# Reshaping a minibinder against 4-hydroxybenzoyl-CoA thioesterase

The target is 4-hydroxybenzoyl-CoA thioesterase from Betaproteobacteria.

Target sequence: MTRQVIYTVRVEFGDCDPAGIVWFPNFFRWIDAASRHFFAERGVPRWEETAQTLGVIGTPLVDTHTRFVKSASYGDTLAIAVAIPEWRDKSFLQTYRVKRGDDLILECEEVRIFAAKREGGGIRAVPIPPEIRQLCE

Starting binder: GVEQAKEDFTDLIKEYLIDEKGYTEEQAEDYTSKLKWYYIYKYTPDEITVRVMVYDENGNLIVAELFRLN

This is the structural model for those sequences.
Amino acid sequence: MTRQVIYTVRVEFGDCDPAGIVWFPNFFRWIDAASRHFFAERGVPRWEETAQTLGVIGTPLVDTHTRFVKSASYGDTLAIAVAIPEWRDKSFLQTYRVKRGDDLILECEEVRIFAAKREGGGIRAVPIPPEIRQLCE
Amino acid sequence: GVEQAKEDFTDLIKEYLIDEKGYTEEQAEDYTSKLKWYYIYKYTPDEITVRVMVYDENGNLIVAELFRLN
Repeated sequence: MTRQVIYTVRVEFGDCDPAGIVWFPNFFRWIDAASRHFFAERGVPRWEETAQTLGVIGTPLVDTHTRFVKSASYGDTLAIAVAIPEWRDKSFLQTYRVKRGDDLILECEEVRIFAAKREGGGIRAVPIPPEIRQLCE
Repeated sequence: GVEQAKEDFTDLIKEYLIDEKGYTEEQAEDYTSKLKWYYIYKYTPDEITVRVMVYDENGNLIVAELFRLN
């Protein structure tokens, strides 16, 4: 069963160009927040804490695909439906459907990995902790 | 900074391509060497953030991440 979590955002004046249309990079700011919100809603501790307990520092993005359908405007309320339909060894597919009421605004698919710090610097992919996967399934 | 983030993301993308997409190391290096990196900084009284946008050679957005630098 694929869990879905809704993250809601209100489009503010500062999110838009002078014509009142959302400046497109702000969608990805909201998608990043929605990803974090999904894990929080499922009971996954903050990455600051999982870094200490599991060695996991976060879930960096390694690939994304976005299909823009309609523009969004100042004053819109957007509902971002977030799900993780596929779990792999070190990576997972996280999906987003952004709607204004019944209108689809965009769809996004992200491949994210679970990352840990390397000794000596840098980061590496690690197997998904089973306890995190169990919370999110 | 942003140079460390670029190195880290490049390494993760290469690892993903090799482990999951069947790329050789040379193919992963070739793919990542053609990526285009853009940085949008935002300064507030409390924090400095950078929005990192990465596009493939065909202009497709493949990474959009936000980092807090302080």

All structures and effects on binding described here come from computation, not experiment.

## 1. Position 65

Would E to K at binder position 65 tighten or loosen the grip on the target?

Prediction: Loosen it, greatly.

In the starting design, E65 on the third strand forms a salt bridge with target R112, and touches target L61 while hydrogen bonding to its backbone. Lysine might suit the nearby target D32, but it would also face R112 with a like charge. That is a plausible cost, though the mutant cannot be placed reliably on the target.

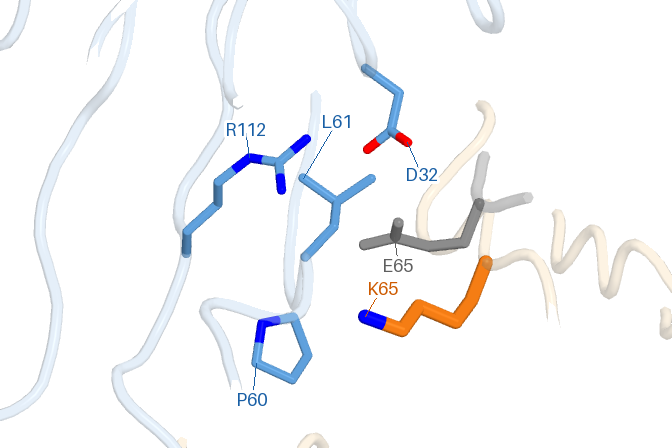
E to K at position 65 near target D32, L61 and R112, with the old side chain gray, the new one orange and target residues blue. Dashes in these pictures mark polar contacts in a single prediction; a bond that most other predictions lack is treated as absent in the text.

## 2. Positions 12 and 61

Are L to Y at position 12 and L to I at position 61 likely to strengthen binding?

Prediction: No, they probably weaken it severely.

Binder L12, on the first helix, nestles among target P60, I113, I123 and R124, while the binder's loop residue L61 rests on target F28. Tyrosine may be too bulky for that largely nonpolar patch, but the mutant's position is uncertain and either replacement could be responsible.

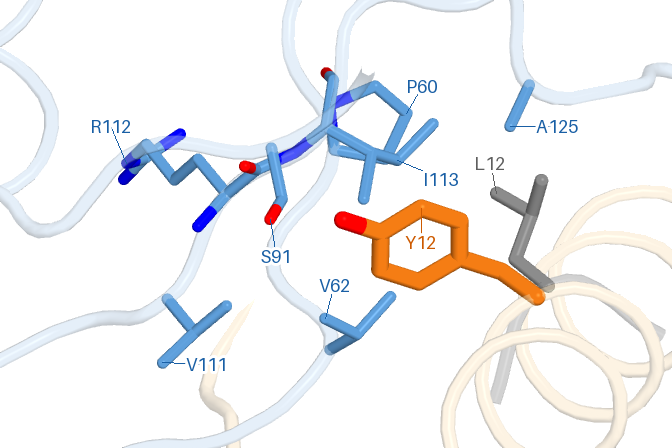
L to Y at position 12, overlaid on the earlier design's pose, near target P60, V111, I113 and A125.

## 3. Positions 53 and 65

Suppose we introduce M to F at position 53 and E to L at position 65. What happens to binding?

Prediction: Binding decreases.

Binder M53, on the second strand, lies against target F24, where a rigid ring may fit less easily than flexible methionine. Leucine at 65 cannot reproduce glutamate's salt bridge to target R112 or its hydrogen bond to the target backbone. No dependable arrangement emerges, so both explanations remain inferences.

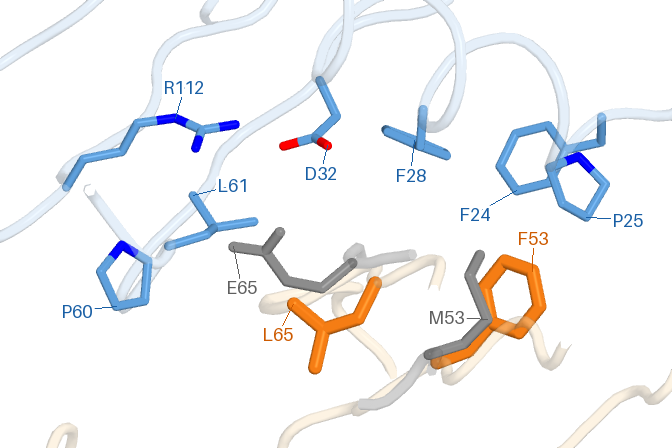
M to F at position 53 and E to L at position 65, with target F24, F28, L61 and R112.

## 4. Positions 12 and 62

Does the mutant with L to M at position 12 and I to V at position 62 retain less affinity than the running best?

Prediction: Yes, it retains far less.

Methionine keeps position 12 nonpolar but loses the branched shape that sits against target P60, I113 and I123. Binder I62 pairs with target T64 through a backbone hydrogen bond, which valine could also make. This casts suspicion on position 12, although neither replacement is isolated and the new contacts are unresolved.

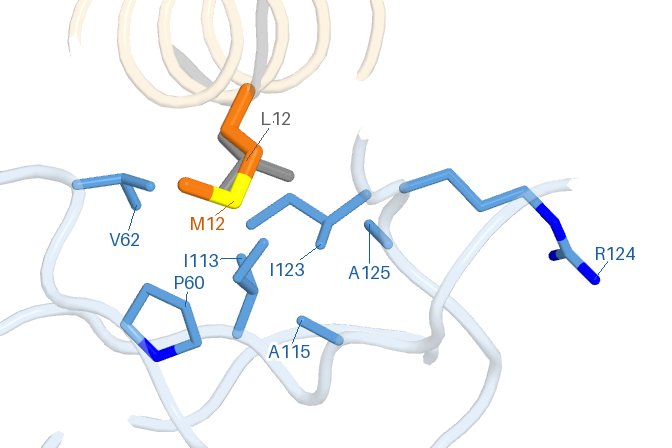
L to M at position 12, with target P60, I113, I123 and R124.

## 5. Positions 9 and 13

Would F to Y at position 9 and I to R at position 13 tighten or loosen the grip?

Prediction: Loosen it.

On the binder's helix, F9 leans on target P60 and I13 on target V62. The mutant adds a hydroxyl to one and makes the other long and charged. Arginine seems a poor partner for valine, but there is no trustworthy model of the complex to support that reading.

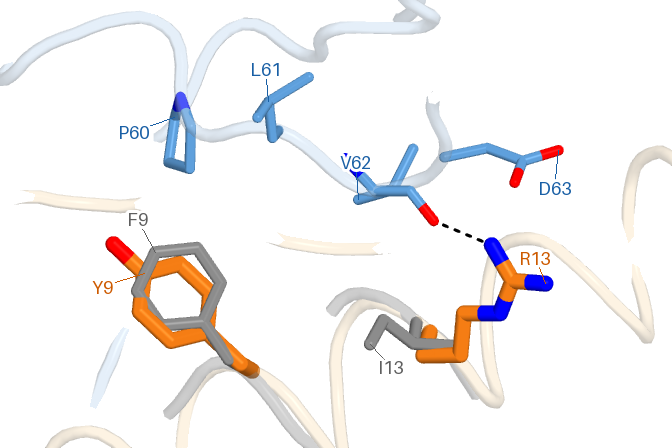
F to Y at position 9 and I to R at position 13, with target P60, L61, V62 and D63.

## 6. Positions 8 and 19

Are D to H at position 8 and D to Y at position 19 likely to strengthen binding?

Prediction: No, they probably weaken it sharply.

Binder D8 sits against target I123, whereas binder D19 only grazes target K90. Both replacements trade a small acid on the helix for a ring, and the mutant finds no convincing placement. These modest contacts do not explain so large a loss.

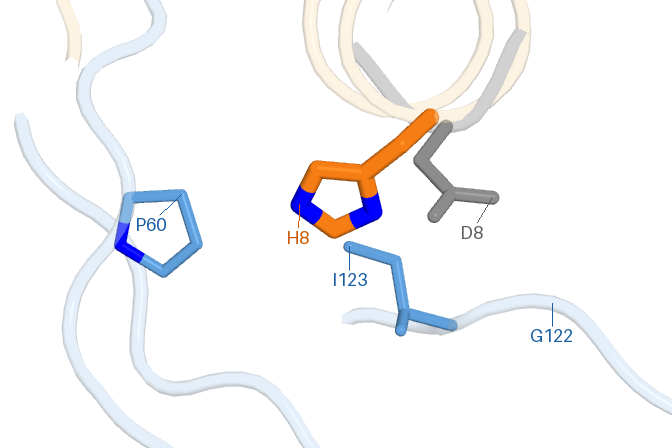
D to H at position 8, overlaid on the earlier design's pose, with target P60, G122 and I123.

## 7. Position 13

What happens to binding if we introduce I to V at position 13?

Prediction: Binding decreases steeply.

Valine is just one carbon smaller than the isoleucine that meets target V62, yet the binder's placement becomes uncertain. Because this replacement comes alone, we can say that position 13 is sensitive. It may need isoleucine's reach, and valine's lower preference for helices could add to the cost.

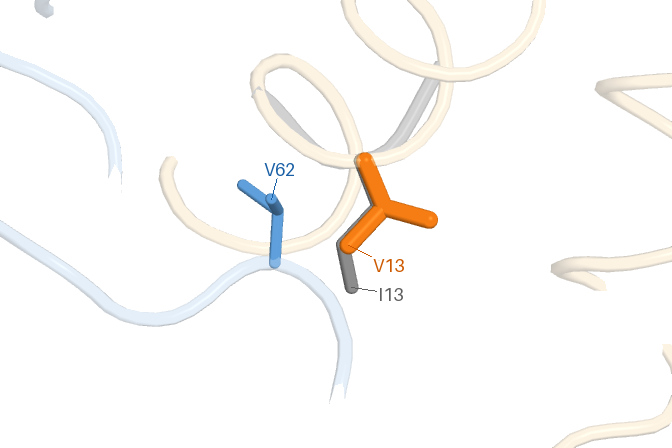
I to V at position 13, beside target V62.

## 8. Positions 20 and 62

Does the mutant with E to L at position 20 and I to Y at position 62 retain less affinity than the running best, still the starting design?

Prediction: Yes, it retains much less.

Binder E20 forms a salt bridge with target R88 and a hydrogen bond with target S91, and leucine's side chain can make neither. Tyrosine adds bulk beside the backbone pairing with target T64. Losing the polar links is a reasonable explanation, but the mutant's contacts are unclear and the two effects cannot be separated.

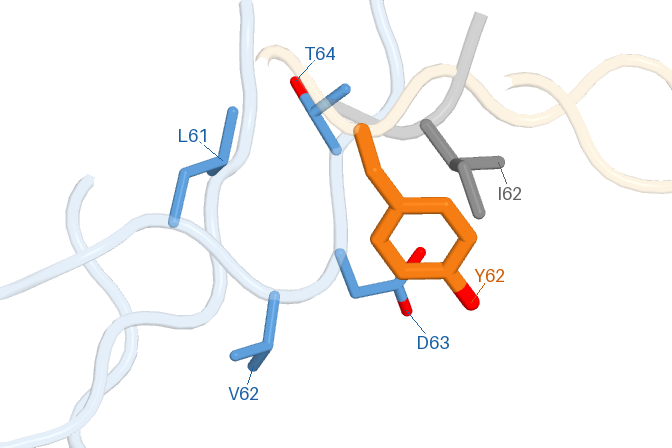
I to Y at position 62, with target L61, V62, D63 and T64.

## 9. Position 9

Would F to K at position 9 tighten or loosen the grip?

Prediction: Tighten it, greatly.

Where phenylalanine rests on target P60, lysine hydrogen bonds to the backbone of target L61. A backbone carbonyl offers a polar partner even among nonpolar side chains, and lysine's long, flexible arm appears well suited to reach one. This mutant becomes the running best.

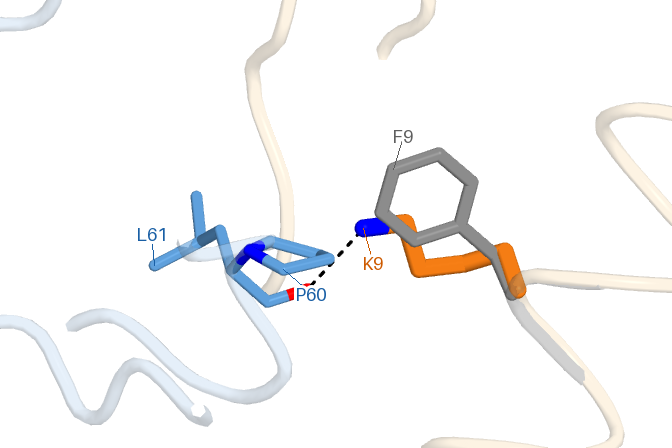
F to K at position 9, with target P60 and L61.

## 10. Positions 15 and 20

Are E to A at position 15 and E to D at position 20 likely to strengthen binding?

Prediction: Yes, likely.

Alanine at 15 gives up a salt bridge to target K90 and a hydrogen bond to the backbone of target A125, and only brushes target I113 and A125. The shorter acid at 20 keeps the links to target R88 and S91. Elsewhere, binder D11 gains a salt bridge to target R118, while binder D8 and L12 gain contact with target G122 and A125, respectively. The helix may settle more favorably, though neither replacement can take sole credit. Both carry forward.

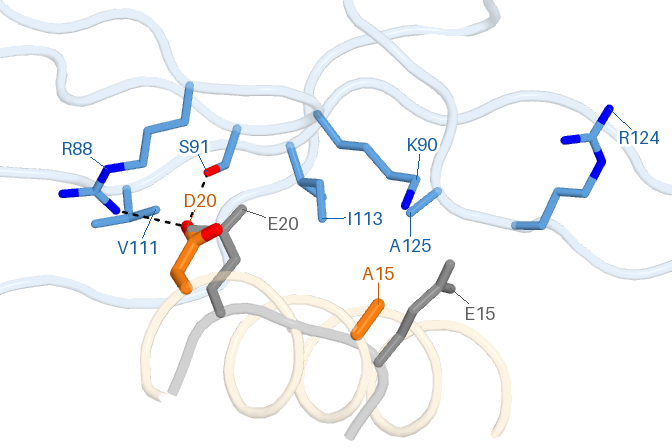
E to A at position 15 and E to D at position 20, with target R88, K90, S91 and A125.

## 11. Positions 4 and 8

Suppose we introduce Q to K at position 4 and D to S at position 8. What happens to binding?

Prediction: Binding decreases substantially.

Binder Q4 skims target G122, and lysine there finds no lasting partner. Serine at 8 keeps aspartate's contact with target I123 but loses target G122, while binder M53 gains contact with target P25. These small shifts hardly explain the outcome, although both mutants that remove binder D8 fare poorly.

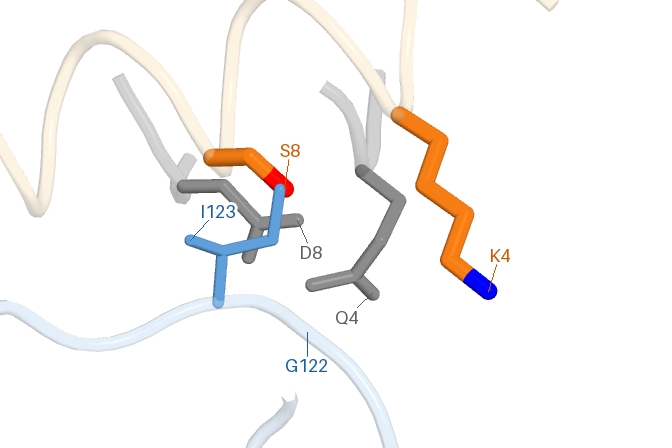
Q to K at position 4 and D to S at position 8, with target G122 and I123.

## 12. Position 5

Does the mutant with A to I at position 5 retain less affinity than the running best?

Prediction: Yes, it retains far less.

Binder A5 has no consistent contact with the target, and the mutant cannot be positioned with confidence. A larger, branched side chain might disturb the helix in this design, but the contacts supply no explanation.

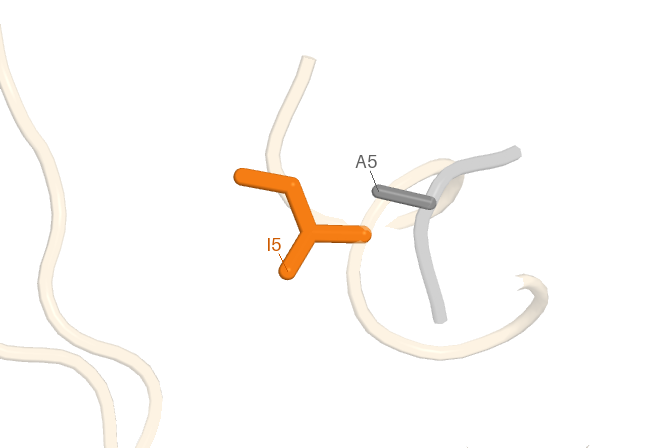
A to I at position 5, overlaid on the earlier design's pose, with no target residue close enough to draw.

## 13. Position 62

Would I to K at position 62 tighten or loosen the grip?

Prediction: Neither, likely.

Lysine preserves the backbone hydrogen bond with target T64 and adds a salt bridge to target D63. Charged groups must shed some water to pair, so a new bridge need not bring a net gain. The backbone seems to matter most here, and the running best keeps isoleucine.

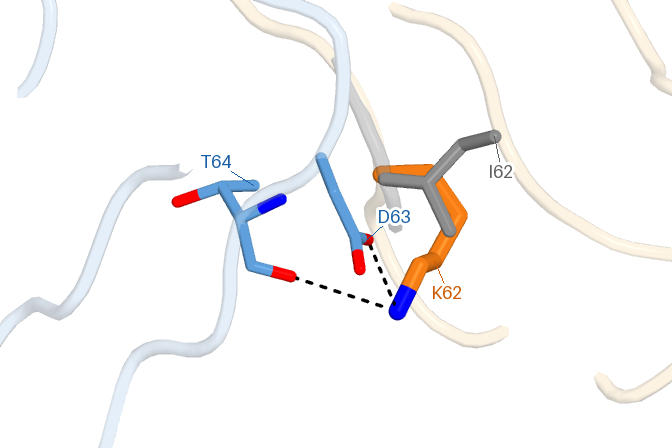
I to K at position 62, with target D63 and T64.

## 14. Positions 5 and 51

Are A to I at position 5 and R to L at position 51 likely to strengthen binding?

Prediction: Yes, they likely do.

Binder R51, on the second strand, touches target P25 and hydrogen bonds to its backbone, but holds a positive charge near target R29. Leucine keeps the packing without the bond or the repulsion, while binder I5 has no steady partner. Binder I40, M53 and E65 gain contact with target P25, F28 and P60, respectively. Binder D8 loses target G122, and binder D11 loses its bridge to target R118.

Since isoleucine at 5 fares badly alone, leucine at 51 appears to make the difference, perhaps by relieving the repulsion. Both replacements enter the running best.

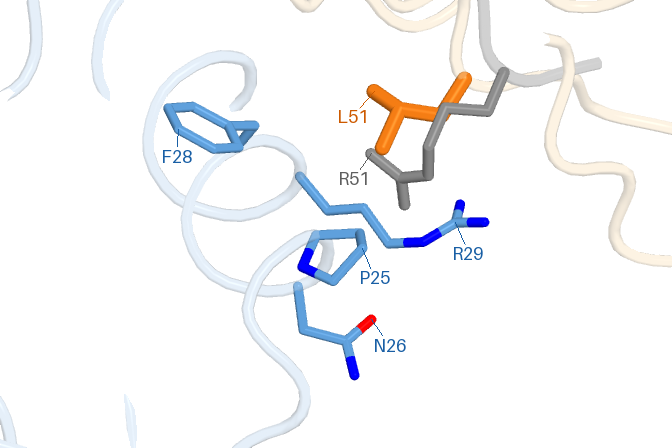
R to L at position 51, with target P25, N26, F28 and R29.

## 15. Positions 20 and 40

What happens to binding if we introduce D to W at position 20 and I to W at position 40?

Prediction: Binding decreases sharply.

Tryptophan at 20 loses the salt bridge to target R88 and the hydrogen bond to target S91, which it now merely grazes. On the first strand, binder I40 touches target W23 and P25, whereas tryptophan there meets only W23. Binder V63 also loses contact with target V62. Either replacement could account for the decline.

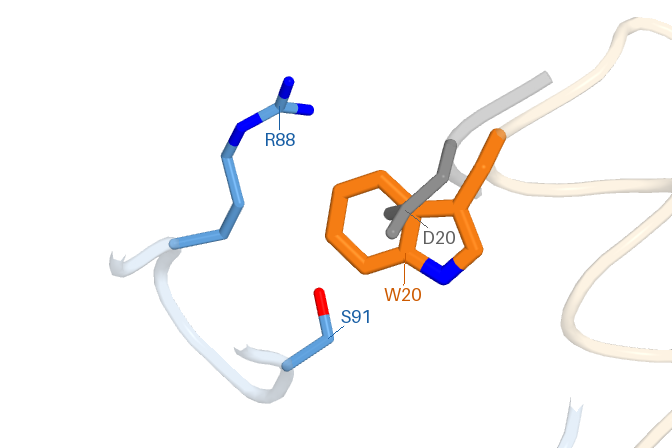
D to W at position 20, with target R88 and S91.

## 16. Positions 40 and 64

Does the mutant with I to W at position 40 and A to G at position 64 retain less affinity than the running best?

Prediction: Yes, it retains much less.

Glycine removes the methyl group that binder A64 sets against target F28 and may make the third strand floppier. Tryptophan again adds bulk near target W23 and P25. The new contacts are uncertain, and although both mutants with this tryptophan fare badly, neither isolates it.

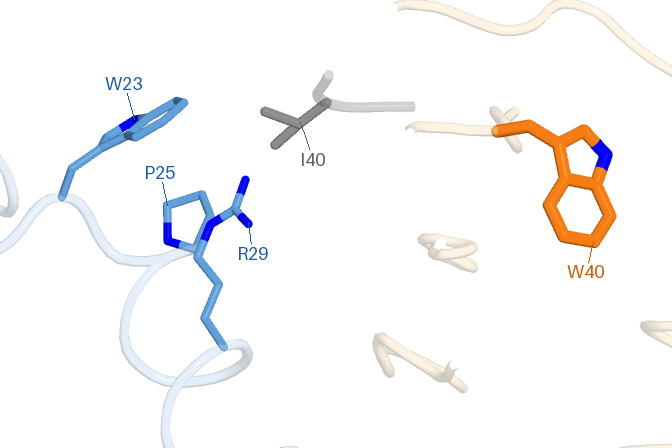
I to W at position 40, overlaid on the earlier design's pose, with target W23, P25 and R29.

## What the predictions favor

The overall best is mutant 14, predicted to bind far better than the start. It carries A to I at position 5, F to K at position 9, E to A at position 15, E to D at position 20 and R to L at position 51.

Final binder: GVEQIKEDKTDLIKAYLIDDKGYTEEQAEDYTSKLKWYYIYKYTPDEITVLVMVYDENGNLIVAELFRLN

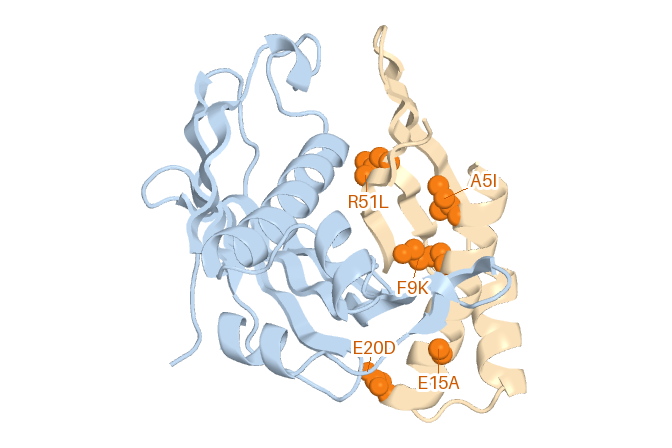
The whole final complex, with the target pale blue, the binder pale orange and side chains that differ from the start as orange spheres.

Along the binder's helix, the predictions favor closely fitting hydrophobic side chains: L12 among target P60, I113 and I123, and I13 against target V62. Binder Y16, never varied, extends this surface to target V111. Polar links complete the helix's hold, with lysine at 9 reaching the backbone of target L61 and an acid at 20 engaging target R88 and S91.

Across the binder's strands and adjoining loop, they favor nonpolar I40, L51, M53, L61 and A64 against the patch formed by target W23, F24, P25 and F28. Binder E65 hydrogen bonds to the backbone of target L61, while binder position 62 pairs its backbone with target T64 and accepts isoleucine or lysine.

The predictions argue against shortening binder I13, placing lysine at 65, or keeping a positive charge at 51 near target R29. With less certainty, because the evidence comes from paired replacements, they also discourage altering binder L12, removing the acids at 8 and 20, and putting tryptophan at 40.